The starting design was an antibody Fv, modelled with its heavy-chain CDR-H3 loop lying against the helices of LYR motif-containing protein 2 from Mesangiospermae (the sequence may be one domain of that protein).

Target sequence: MVNALDLQSFILRARVLKLYRQALKIAHRAPPQARGELKQSIRQEMEKNSECKDKQKIRYLISEGLERIKQLDEMLDMQGH

Starting design: VH: QVQLVQSGAEVKKPGSSVKVSCKASGGNLKRHAISWVRQAPGQGLEWMGWIVPFLGKTNYAQKFQGRVIITADESSNTAYMELNSLKSEDTAVYYCAKDPGLSLLIFSYRDDEDASIWGQGTMVTVSS VL: DIVLTQTPLSLPVSLGDQASISCRSSQSLLLSNGFSSLHWYLQKPGQSPKLLIYKGSFRSSGVPDRFSGSGSGTDFTLKISRVEAEDLGVYFCSQFLKPSSRTFGAGTKLELK

The predicted pose of the binder on its target:
């Protein structure tokens, strides 16, 4: 029988990895003193969610992750004056 | 769960300054985006600015630019809001709160985004 | 800045009534993920505001299902199916679309007739 029943799971996994890489790329733009800690936090969140099999929860994390990455990017682009 | 406890009520004269403290417990302040919001008696809520200590970032509402200074002291786990050149119109309750739209937890399930964390408020009265 | 207009400003009710509060935004609050950056708070007398509904329609933890939020983009509604005494107070909508701006509606006072 076909593990292809999980085609949606494969697509979701690919989306998660893409978002993860985007998040780390944006985090690299953080100030040097915060950069490592921010990347470690993102890594830890990904590891905490790595065993999640609930597709609805995964879709939520992808949807919210996209928006949170955008907000972080905008915040890091802001000048302090 | 993080709690925010603010300093006590203050009575000030016009032209002076006030500095309100907001101490976090049950978590580290630097991991939060902290907003300051005020509410004049019988009026609505007015956003003043935020600080993200973790990133060394602050942002002020245009109305308060030049009069407000928002800072954080990581050693005492406390955020501060200082408002200068006080006028009678600045009489209000001042709140610190976790900013609900700025999440530093990119891949966290709802639990962290559901929390509404506000300090108890600090009444600042400006009168001669 | 994004202006949020609430109607009505005062809503007298009897306990058990259905209540409906409107919030209209001067700009679209639509986020890239399809939700709206529109949130509802209740402030009871002498208390700090408490989050009821976030992103248009999601109930915060512990909020009874008699509260529901609807709408998208610019027009939003908060409904209370059966008003209870603990629901009295001032309701605010708020938006946090961009990091550079946060605004609140003027509030709607839900009070007994």
């Amino acid at each position: 029988m076909v593990n292809a029943l999980d085609l949606q799971s494969f697509i979701l996994r690919a989306r998660v990895l893409k978002l993860y890489r985007q998040a780390l790329k944006i985090a690299h733009r953080a100030p040097p003193q915060a950069r490592g800690e921010l990347k470690q936090s993102i890594r830890q969140e990904m590891e905490k969610n790595s065993e999640c099999k609930d597709k609805q929860k995964i879709r939520y994390l992808i949807s919210e992750g996209l928006e949170r990455i955008k907000q972080l990017d905008e915040m890091l682009d802001m000048q302090g004056h | 769960q993080v709690q925010l406890v603010q300093s006590g009520a203050e009575v000030k004269k016009p032209g002076s300054s006030v500095k309100v403290s907001c101490k976090a417990s049950g978590g580290n302040l630097k991991r939060h985006a902290i907003s300051w919001v005020r509410q004049a008696p019988g009026q609505g809520l007015e956003w003043m600015g935020w600080i993200v200590p973790f990133l060394g970032k602050t942002n002020y509402a245009q109305k308060f630019q030049g009069r407000v200074i928002i800072t954080a002291d990581e050693s005492s786990n406390t955020a501060y809001m200082e408002l200068n050149s006080l006028k009678s119109e600045d009489t209000a309750v001042y709140y610190c709160a976790k900013d609900p739209g700025l999440s530093l937890l990119i891949f966290s399930y709802r639990d962290d985004e559901d929390a509404s964390i506000w300090g108890q408020g600090t009444m600042v009265t400006v009168s001669s | 800045d994004i202006v949020l207009t609430q109607t009505p400003l005062s809503l007298p009710v009897s306990l058990g009534d259905q209540a409906s509060i409107s919030c209209r935004s001067s700009q679209s609050l639509l986020l890239s993920n399809g939700f709206s950056s529109l949130h509802w708070y209740l402030q009871k007398p002498g208390q700090s505001p408490k989050l009821l509904i976030y992103k248009g329609s999601f109930r915060s933890s512990g909020v009874p299902d008699r509260f529901s939020g609807s709408g998208s983009g610019t027009d939003f509604t908060l409904k209370i199916s059966r008003v209870e005494a603990e629901d009295l107070g001032v309701y605010f909508c708020s938006q946090f679309l961009k990091p550079s701006s946060r605004t609140f509606g003027a509030g709607t006072k839900l009070e007994l007739k």

No experiment stands behind these structures or outcomes; all are predictions. Numbering runs sequentially along each chain. Binder residues are marked heavy or light, and unmarked residues belong to the target.

In CDR-H3, heavy Ile106 and heavy Phe107 lay on a largely nonpolar patch that included Leu19, Tyr20, Ala23, Ile42 and Ile69, while the loop's backbone hydrogen-bonded to Glu45, Asn49 and Arg68. CDR-H2 covered Met75, Leu76 and Met78, CDR-H1 formed salt bridges with Glu37, and the light chain followed the surface from Ser63 to Glu74.

The first variant combined heavy Ile106→Asp, heavy Glu113→Trp and light Phe35→His. Predicted affinity was lower than for the starting design, which remained the running best. The isoleucine had rested against Ile42, Arg68 and Ile69, whereas aspartate made no lasting contact, probably because a charge is costly to bury there. The tryptophan gave up a salt bridge to Arg68, and the histidine stayed marginal.

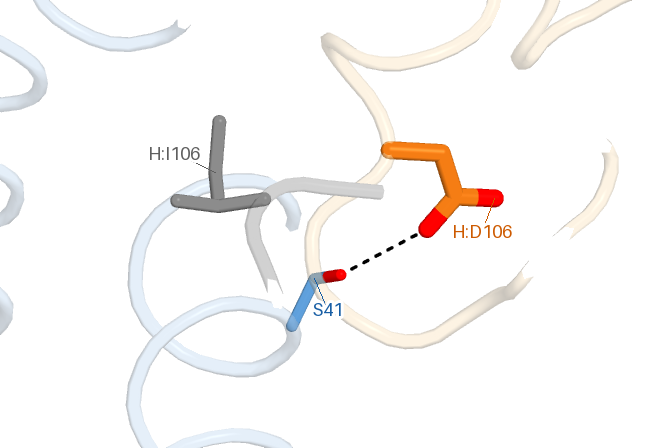
Heavy Ile106→Asp near Ser41, with the old binder laid onto the new pose, the old side chain gray, the new one orange and target residues blue. Each close-up shows one of several predicted models, with close polar atoms joined by dashes; the description keeps to bonds found in a majority of the models.

With heavy Leu105→Ser, heavy Tyr109→Pro and light Lys98→Arg, predicted affinity rose, and all three were carried forward. Serine hydrogen-bonded to Glu45, a polar partner that leucine had merely leaned on. Proline kept contact with Tyr60 and Leu61 but not Lys57. In CDR-L3, arginine formed salt bridges to Glu67 and Glu74, despite the nearby positive charge of Lys70, where lysine had only grazed Gln71. Both new polar pairings plausibly helped, though neither was tested alone.

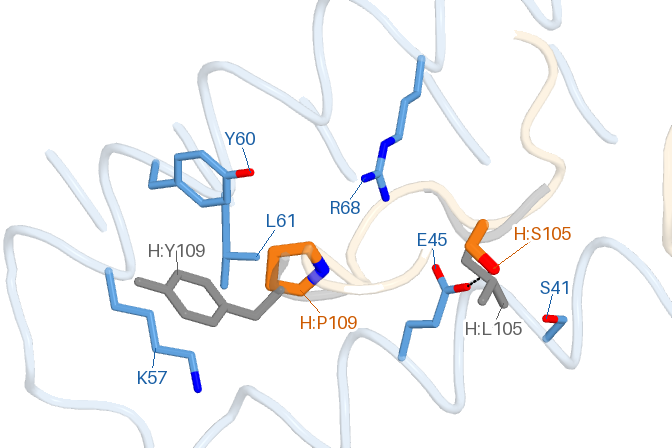
Heavy Tyr109→Pro and heavy Leu105→Ser with Glu45, Tyr60, Leu61 and Arg68.

Heavy Lys57→Ala, heavy Ser103→Glu and light Leu97→Tyr left predicted affinity about level, and were not kept. Alanine met Gln79 in place of the lysine's contacts with Leu76 and Met78. Glutamate settled against Arg68, and the tyrosine's backbone bonded to Gln71, while heavy Ser105 lost its bond to Glu45. Gains and losses may have cancelled.

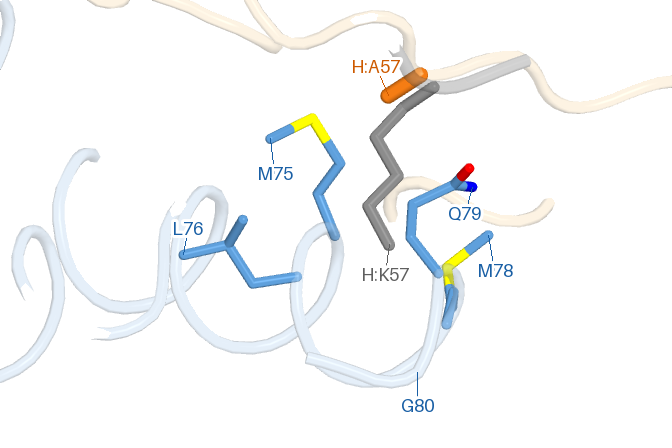
Heavy Lys57→Ala with Leu76, Met78 and Gln79.

A variant carrying heavy Ile106→His, heavy Ser108→Glu and heavy Asp112→Gln scored far below the running best. The polar histidine abandoned Ile42 and Ile69, glutamate lost the backbone bond to Arg68, and heavy Phe107 came away from Leu19 and Tyr20. The loop's tip appeared to have been dislodged. Heavy position 112 had no stable contact before or after.

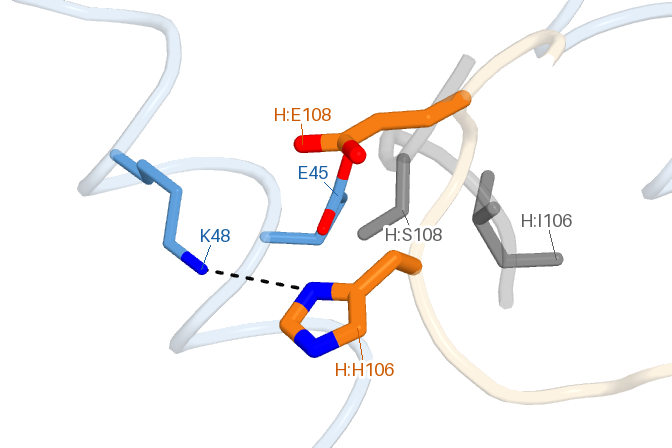
Heavy Ile106→His and heavy Ser108→Glu near Glu45 and Lys48, with the old binder laid onto the new pose.

Heavy Leu102→Val, heavy Ile106→Ala and light Ser100→Asn together underperformed in silico. Valine still reached Met75, and the asparagine lost only a faint contact with Met78. Alanine, however, no longer engaged Ile42 or Ile69, and the backbone of heavy Phe107 released Glu45 and Asn49. This suggested that heavy position 106 needed bulk as well as nonpolar character.

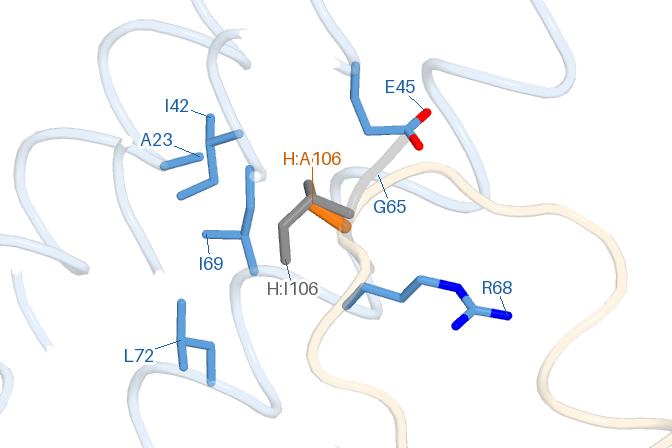
Heavy Ile106→Ala with Ile42, Glu45, Arg68 and Ile69.

In CDR-L1, light Leu31→Ile, light Ser32→Phe and light Asn33→Leu gave a variant expected to be a weaker binder. Isoleucine preserved the contact with Glu67, and phenylalanine spread over Leu66, Glu67 and Lys70. But the hydrogen bonds from serine to Glu67 and from asparagine to Glu64 disappeared. Extra nonpolar surface was apparently poor compensation on this acidic stretch.

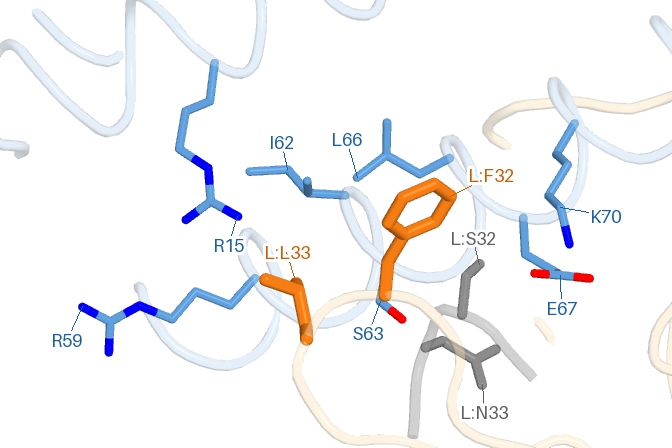
Light Ser32→Phe and light Asn33→Leu with Ser63, Leu66, Glu67 and Lys70.

Predicted affinity fell with heavy Lys30→Ser, heavy Arg31→Tyr and heavy Ser105→Phe. The CDR-H1 changes removed the salt bridges to Glu37 and a hydrogen bond to Ser41, although the tyrosine did bond to Glu37. Phenylalanine, having no hydroxyl, could not bond to Glu45. Either site could have accounted for the decline.

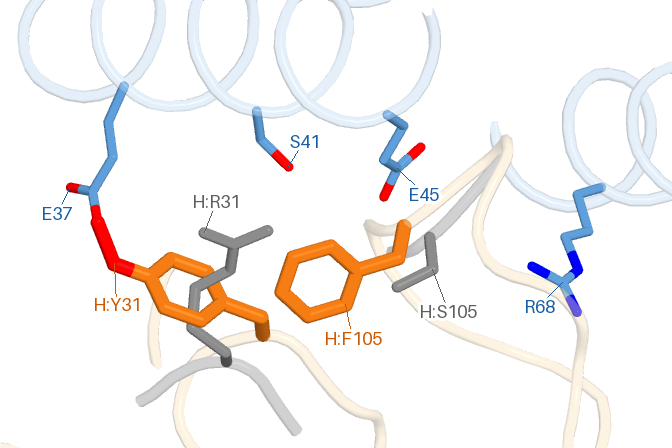
Heavy Ser105→Phe and heavy Arg31→Tyr with Glu37, Ser41, Glu45 and Arg68.

Heavy His32→Tyr, heavy Phe54→Leu and light Phe35→Tyr outperformed the running best in silico and were carried forward. The leucine in CDR-H2 touched Ala34, where phenylalanine had also covered Glu37 and Leu38. The heavy-chain tyrosine had no steady partner, and the light-chain one only skimmed the surface. These contacts did not explain the gain.

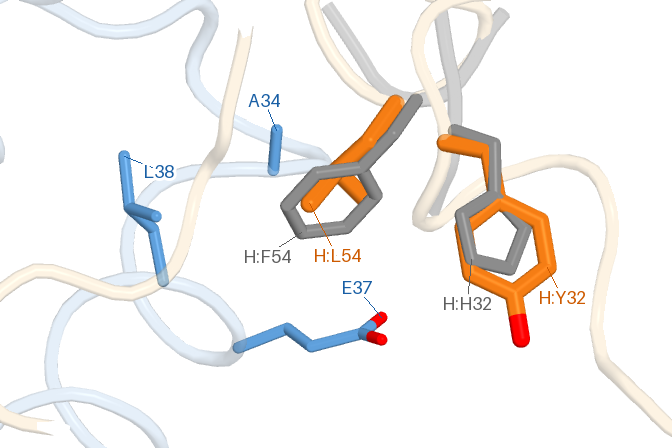
Heavy Phe54→Leu and heavy His32→Tyr with Ala34, Glu37 and Leu38.

For heavy Val52→His, heavy Ser103→Glu and light Arg98→Glu, predicted affinity was lower. Histidine gained contact with Met75 and the heavy-chain glutamate with Arg68, but the charge reversal in CDR-L3 broke the salt bridge to Glu74. Since heavy Glu103 had already appeared in a neutral variant, the reversal was a reasonable suspect, though backbone bonds to Arg68 and Gln71 were also lost.

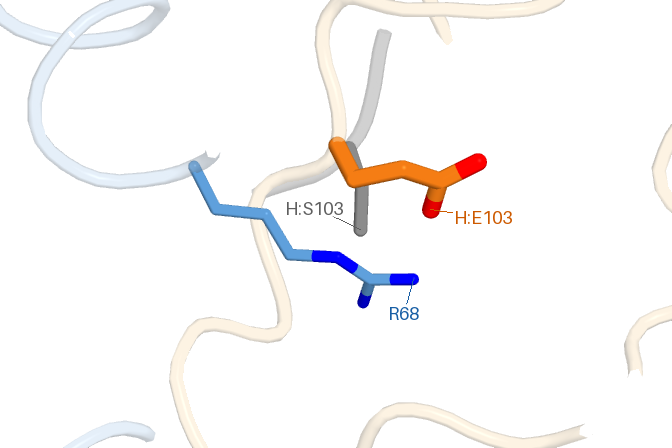
Heavy Ser103→Glu with Arg68.

Heavy Leu104→Val, heavy Pro109→Thr and heavy Arg110→Glu scored about even with the running best and were set aside. Valine was peripheral, as leucine had been. Threonine lay against Tyr60 and Leu61, while glutamate lost the arginine's hold on Tyr60, so one contact may simply have replaced another.

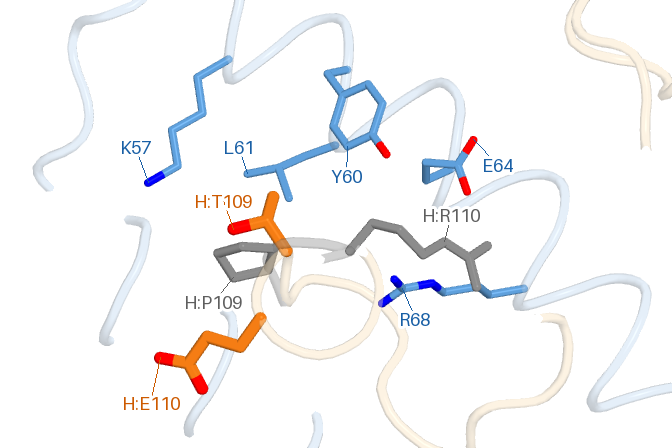
Heavy Pro109→Thr and heavy Arg110→Glu with Tyr60, Leu61 and Glu64.

Heavy Phe107→Leu, light Asn33→Ser and light Pro99→Gly left predicted affinity essentially unchanged, so the running best stood. Leucine gave up Tyr20, Ala23 and Ile42 but kept Leu19, reached Met46 and preserved the backbone bonds to Glu45 and Asn49. An aromatic ring therefore seemed optional. Serine maintained the hydrogen bond to Glu64, while glycine shed the proline's contacts with Glu74, Met75 and Met78.

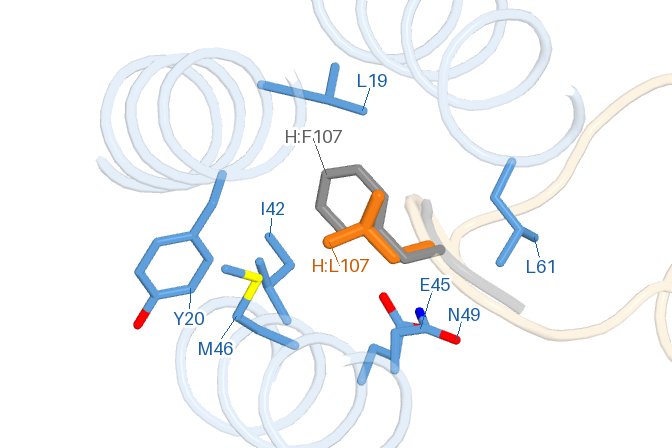
Heavy Phe107→Leu with Leu19, Tyr20, Ile42, Glu45 and Met46.

Heavy Ser108→Gly, heavy Arg110→Asn and light Phe58→Asn produced a variant expected to be a stronger binder, and it became the running best. Glycine retained the backbone bond to Arg68, and the heavy-chain asparagine only brushed Tyr60. Arg68 gained hydrogen bonds from heavy Ser105 and the backbone of heavy Pro109. The smaller residues may have let the loop close around it. Light position 58 had no steady contact in either form.

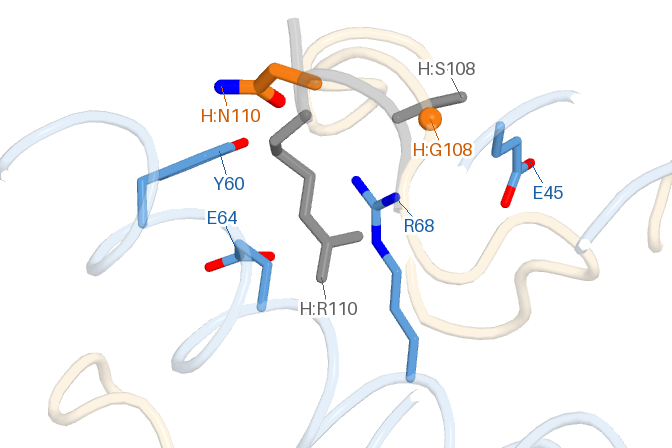
Heavy Ser108→Gly and heavy Arg110→Asn with Glu45, Tyr60 and Arg68.

The combination of heavy Leu55→Val, heavy Ser105→Tyr and light Ser100→Phe scored below the running best. Valine kept Leu76 and added Met75, and phenylalanine hardly met the target. Tyrosine lost the serine's side-chain bonds to Glu45 and Arg68, presumably because its hydroxyl sat too far from the backbone.

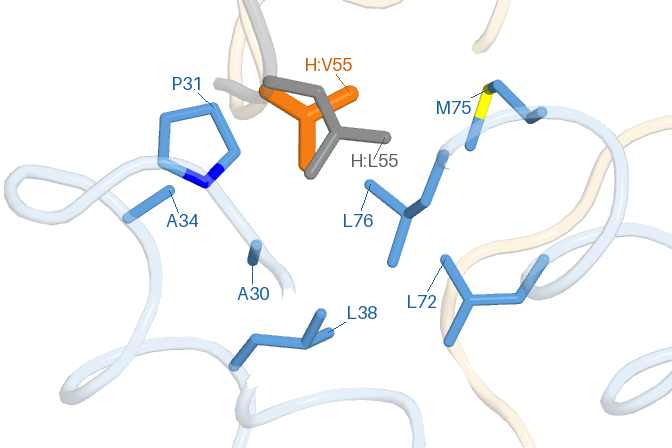
Heavy Leu55→Val with Leu72, Met75 and Leu76.

Predicted affinity fell with heavy Arg31→Gln, heavy Ser105→Thr and light Leu31→Tyr. Glutamine dropped the hydrogen bond to Ser41, while tyrosine sat on Glu67 as leucine had. Threonine bonded to Arg68 but not Glu45, hinting that even an added methyl group could disturb the serine's arrangement.

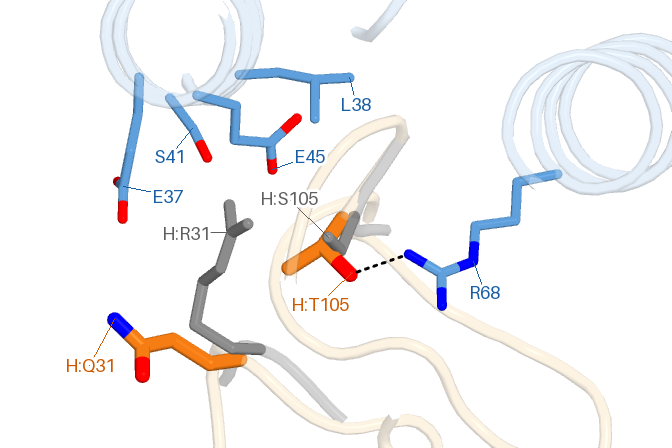
Heavy Ser105→Thr and heavy Arg31→Gln with Ser41, Glu45 and Arg68.

Heavy Phe107→His, light Ser32→Arg and light Lys55→Val underperformed by a wide margin in silico. Histidine lost Leu19, Tyr20 and Ile42, along with the backbone bonds to Glu45 and Asn49. Given that leucine had been tolerated, the ring's polarity was a likely problem. The light chain also forfeited a side-chain bond to Glu67 and the CDR-L2 salt bridge to Glu64.

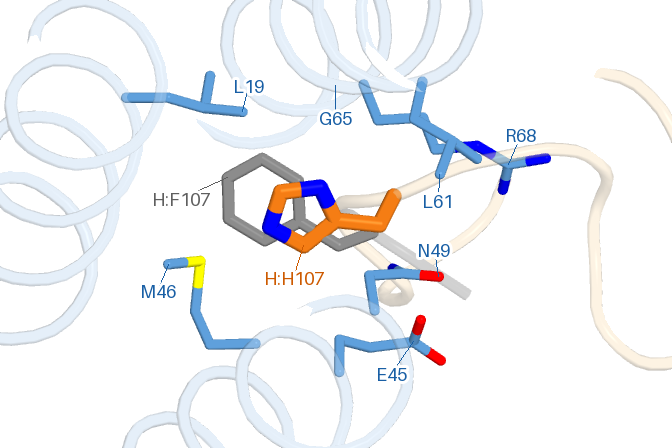
Heavy Phe107→His with Leu19, Glu45, Met46 and Asn49.

With heavy Trp50→Phe, heavy Leu55→Gln and heavy Ser105→Trp, predicted affinity was much lower. The smaller ring kept Met75 but lost Met78, and the polar glutamine left Leu76 for Pro31. The new tryptophan made none of the serine's hydrogen bonds, and heavy Ile106 loosened beside it. Damage in both loops probably added up.

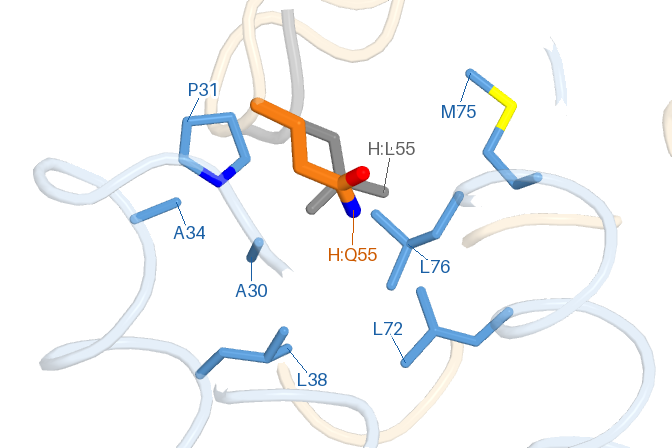
Heavy Leu55→Gln with Pro31, Met75 and Leu76.

Heavy Ser105→Phe, heavy Ile106→Leu and heavy Asn110→Arg yielded a variant expected to be a far weaker binder. Phenylalanine lay against Glu45 but lacked the serine's side-chain bonds. Leucine retained Ala23, Ile42 and Ile69 while losing Arg68, and the restored arginine found no partner. Much of the nonpolar packing survived, which suggested that it was insufficient without the polar network.

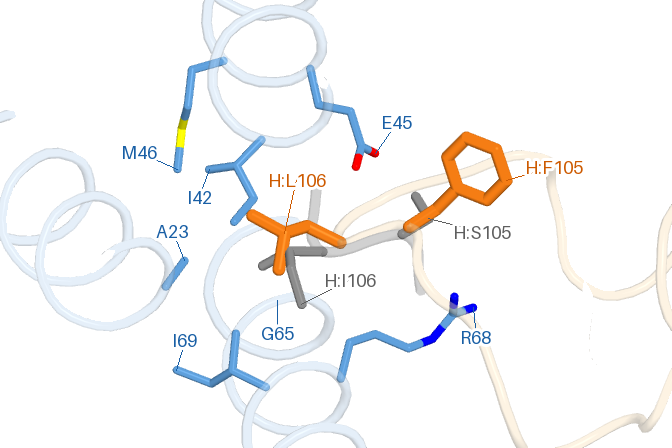
Heavy Ile106→Leu and heavy Ser105→Phe with Ala23, Ile42, Glu45, Arg68 and Ile69.

Predicted affinity fell sharply with heavy Gly101→Asp, heavy Leu102→Gly and heavy Ser105→Val. Aspartate added little, and glycine nearly lost touch with Met75. Valine, though small, had no hydroxyl for Glu45 or Arg68, and heavy Ile106 lost its backbone bond to Glu45. Changes in loop shape may also have contributed.

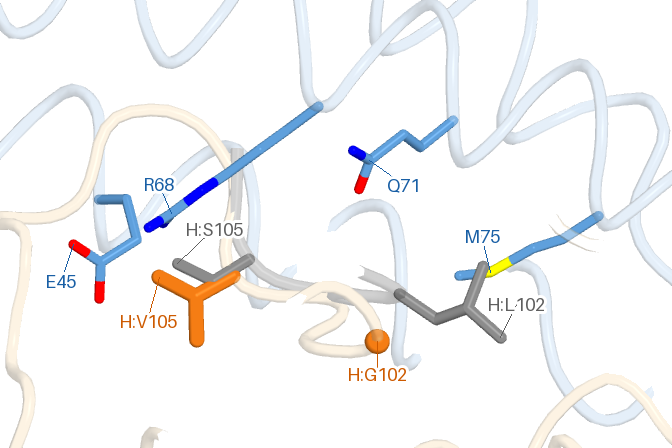
Heavy Ser105→Val and heavy Leu102→Gly with Glu45, Arg68 and Met75.

The best design overall was the one that added heavy Gly108, heavy Asn110 and light Asn58. It also carried heavy Tyr32, heavy Leu54, heavy Ser105, heavy Pro109, light Tyr35 and light Arg98. It scored far above the starting design in silico, with a confidently modelled interface.

Final design: VH: QVQLVQSGAEVKKPGSSVKVSCKASGGNLKRYAISWVRQAPGQGLEWMGWIVPLLGKTNYAQKFQGRVIITADESSNTAYMELNSLKSEDTAVYYCAKDPGLSLSIFGPNDDEDASIWGQGTMVTVSS VL: DIVLTQTPLSLPVSLGDQASISCRSSQSLLLSNGYSSLHWYLQKPGQSPKLLIYKGSNRSSGVPDRFSGSGSGTDFTLKISRVEAEDLGVYFCSQFLRPSSRTFGAGTKLELK

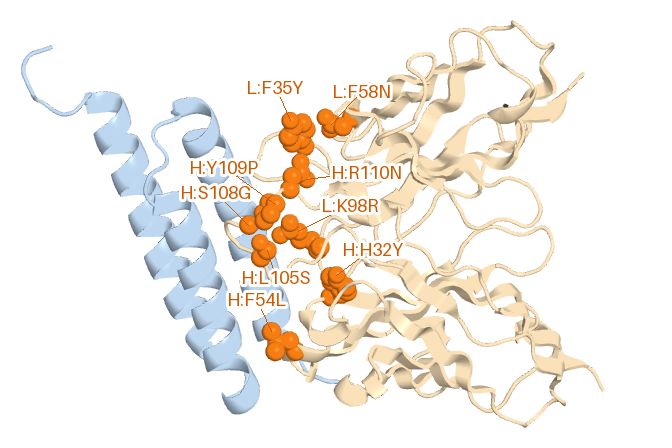
The final complex, with the target pale blue, the binder pale orange and side chains that differ from the start as orange spheres.

For this target, the predictions favor a CDR-H3 tip that places nonpolar side chains beside a small polar one. Isoleucine suits heavy position 106, against Ile42 and Ile69, and phenylalanine or leucine suits heavy position 107, against Leu19. Serine at heavy position 105 links Glu45 and Arg68, and glycine at heavy position 108 appears compatible with the backbone bonds to Arg68.

Around this center, the models favor nonpolar residues at heavy positions 50, 55 and 102 to cover Met75, Leu76 and Met78. They favor positive charges at heavy position 30, light position 55 and light position 98, facing Glu37, Glu64 and Glu74 respectively. Arginine fits heavy position 31, and small hydrogen-bonding residues fit light positions 32 and 33.

The predictions argue against polar or undersized residues at heavy position 106, histidine at heavy position 107, anything larger than serine at heavy position 105, and stripping the glutamates of their partners. Because the changes always came in groups, each preference remains an inference.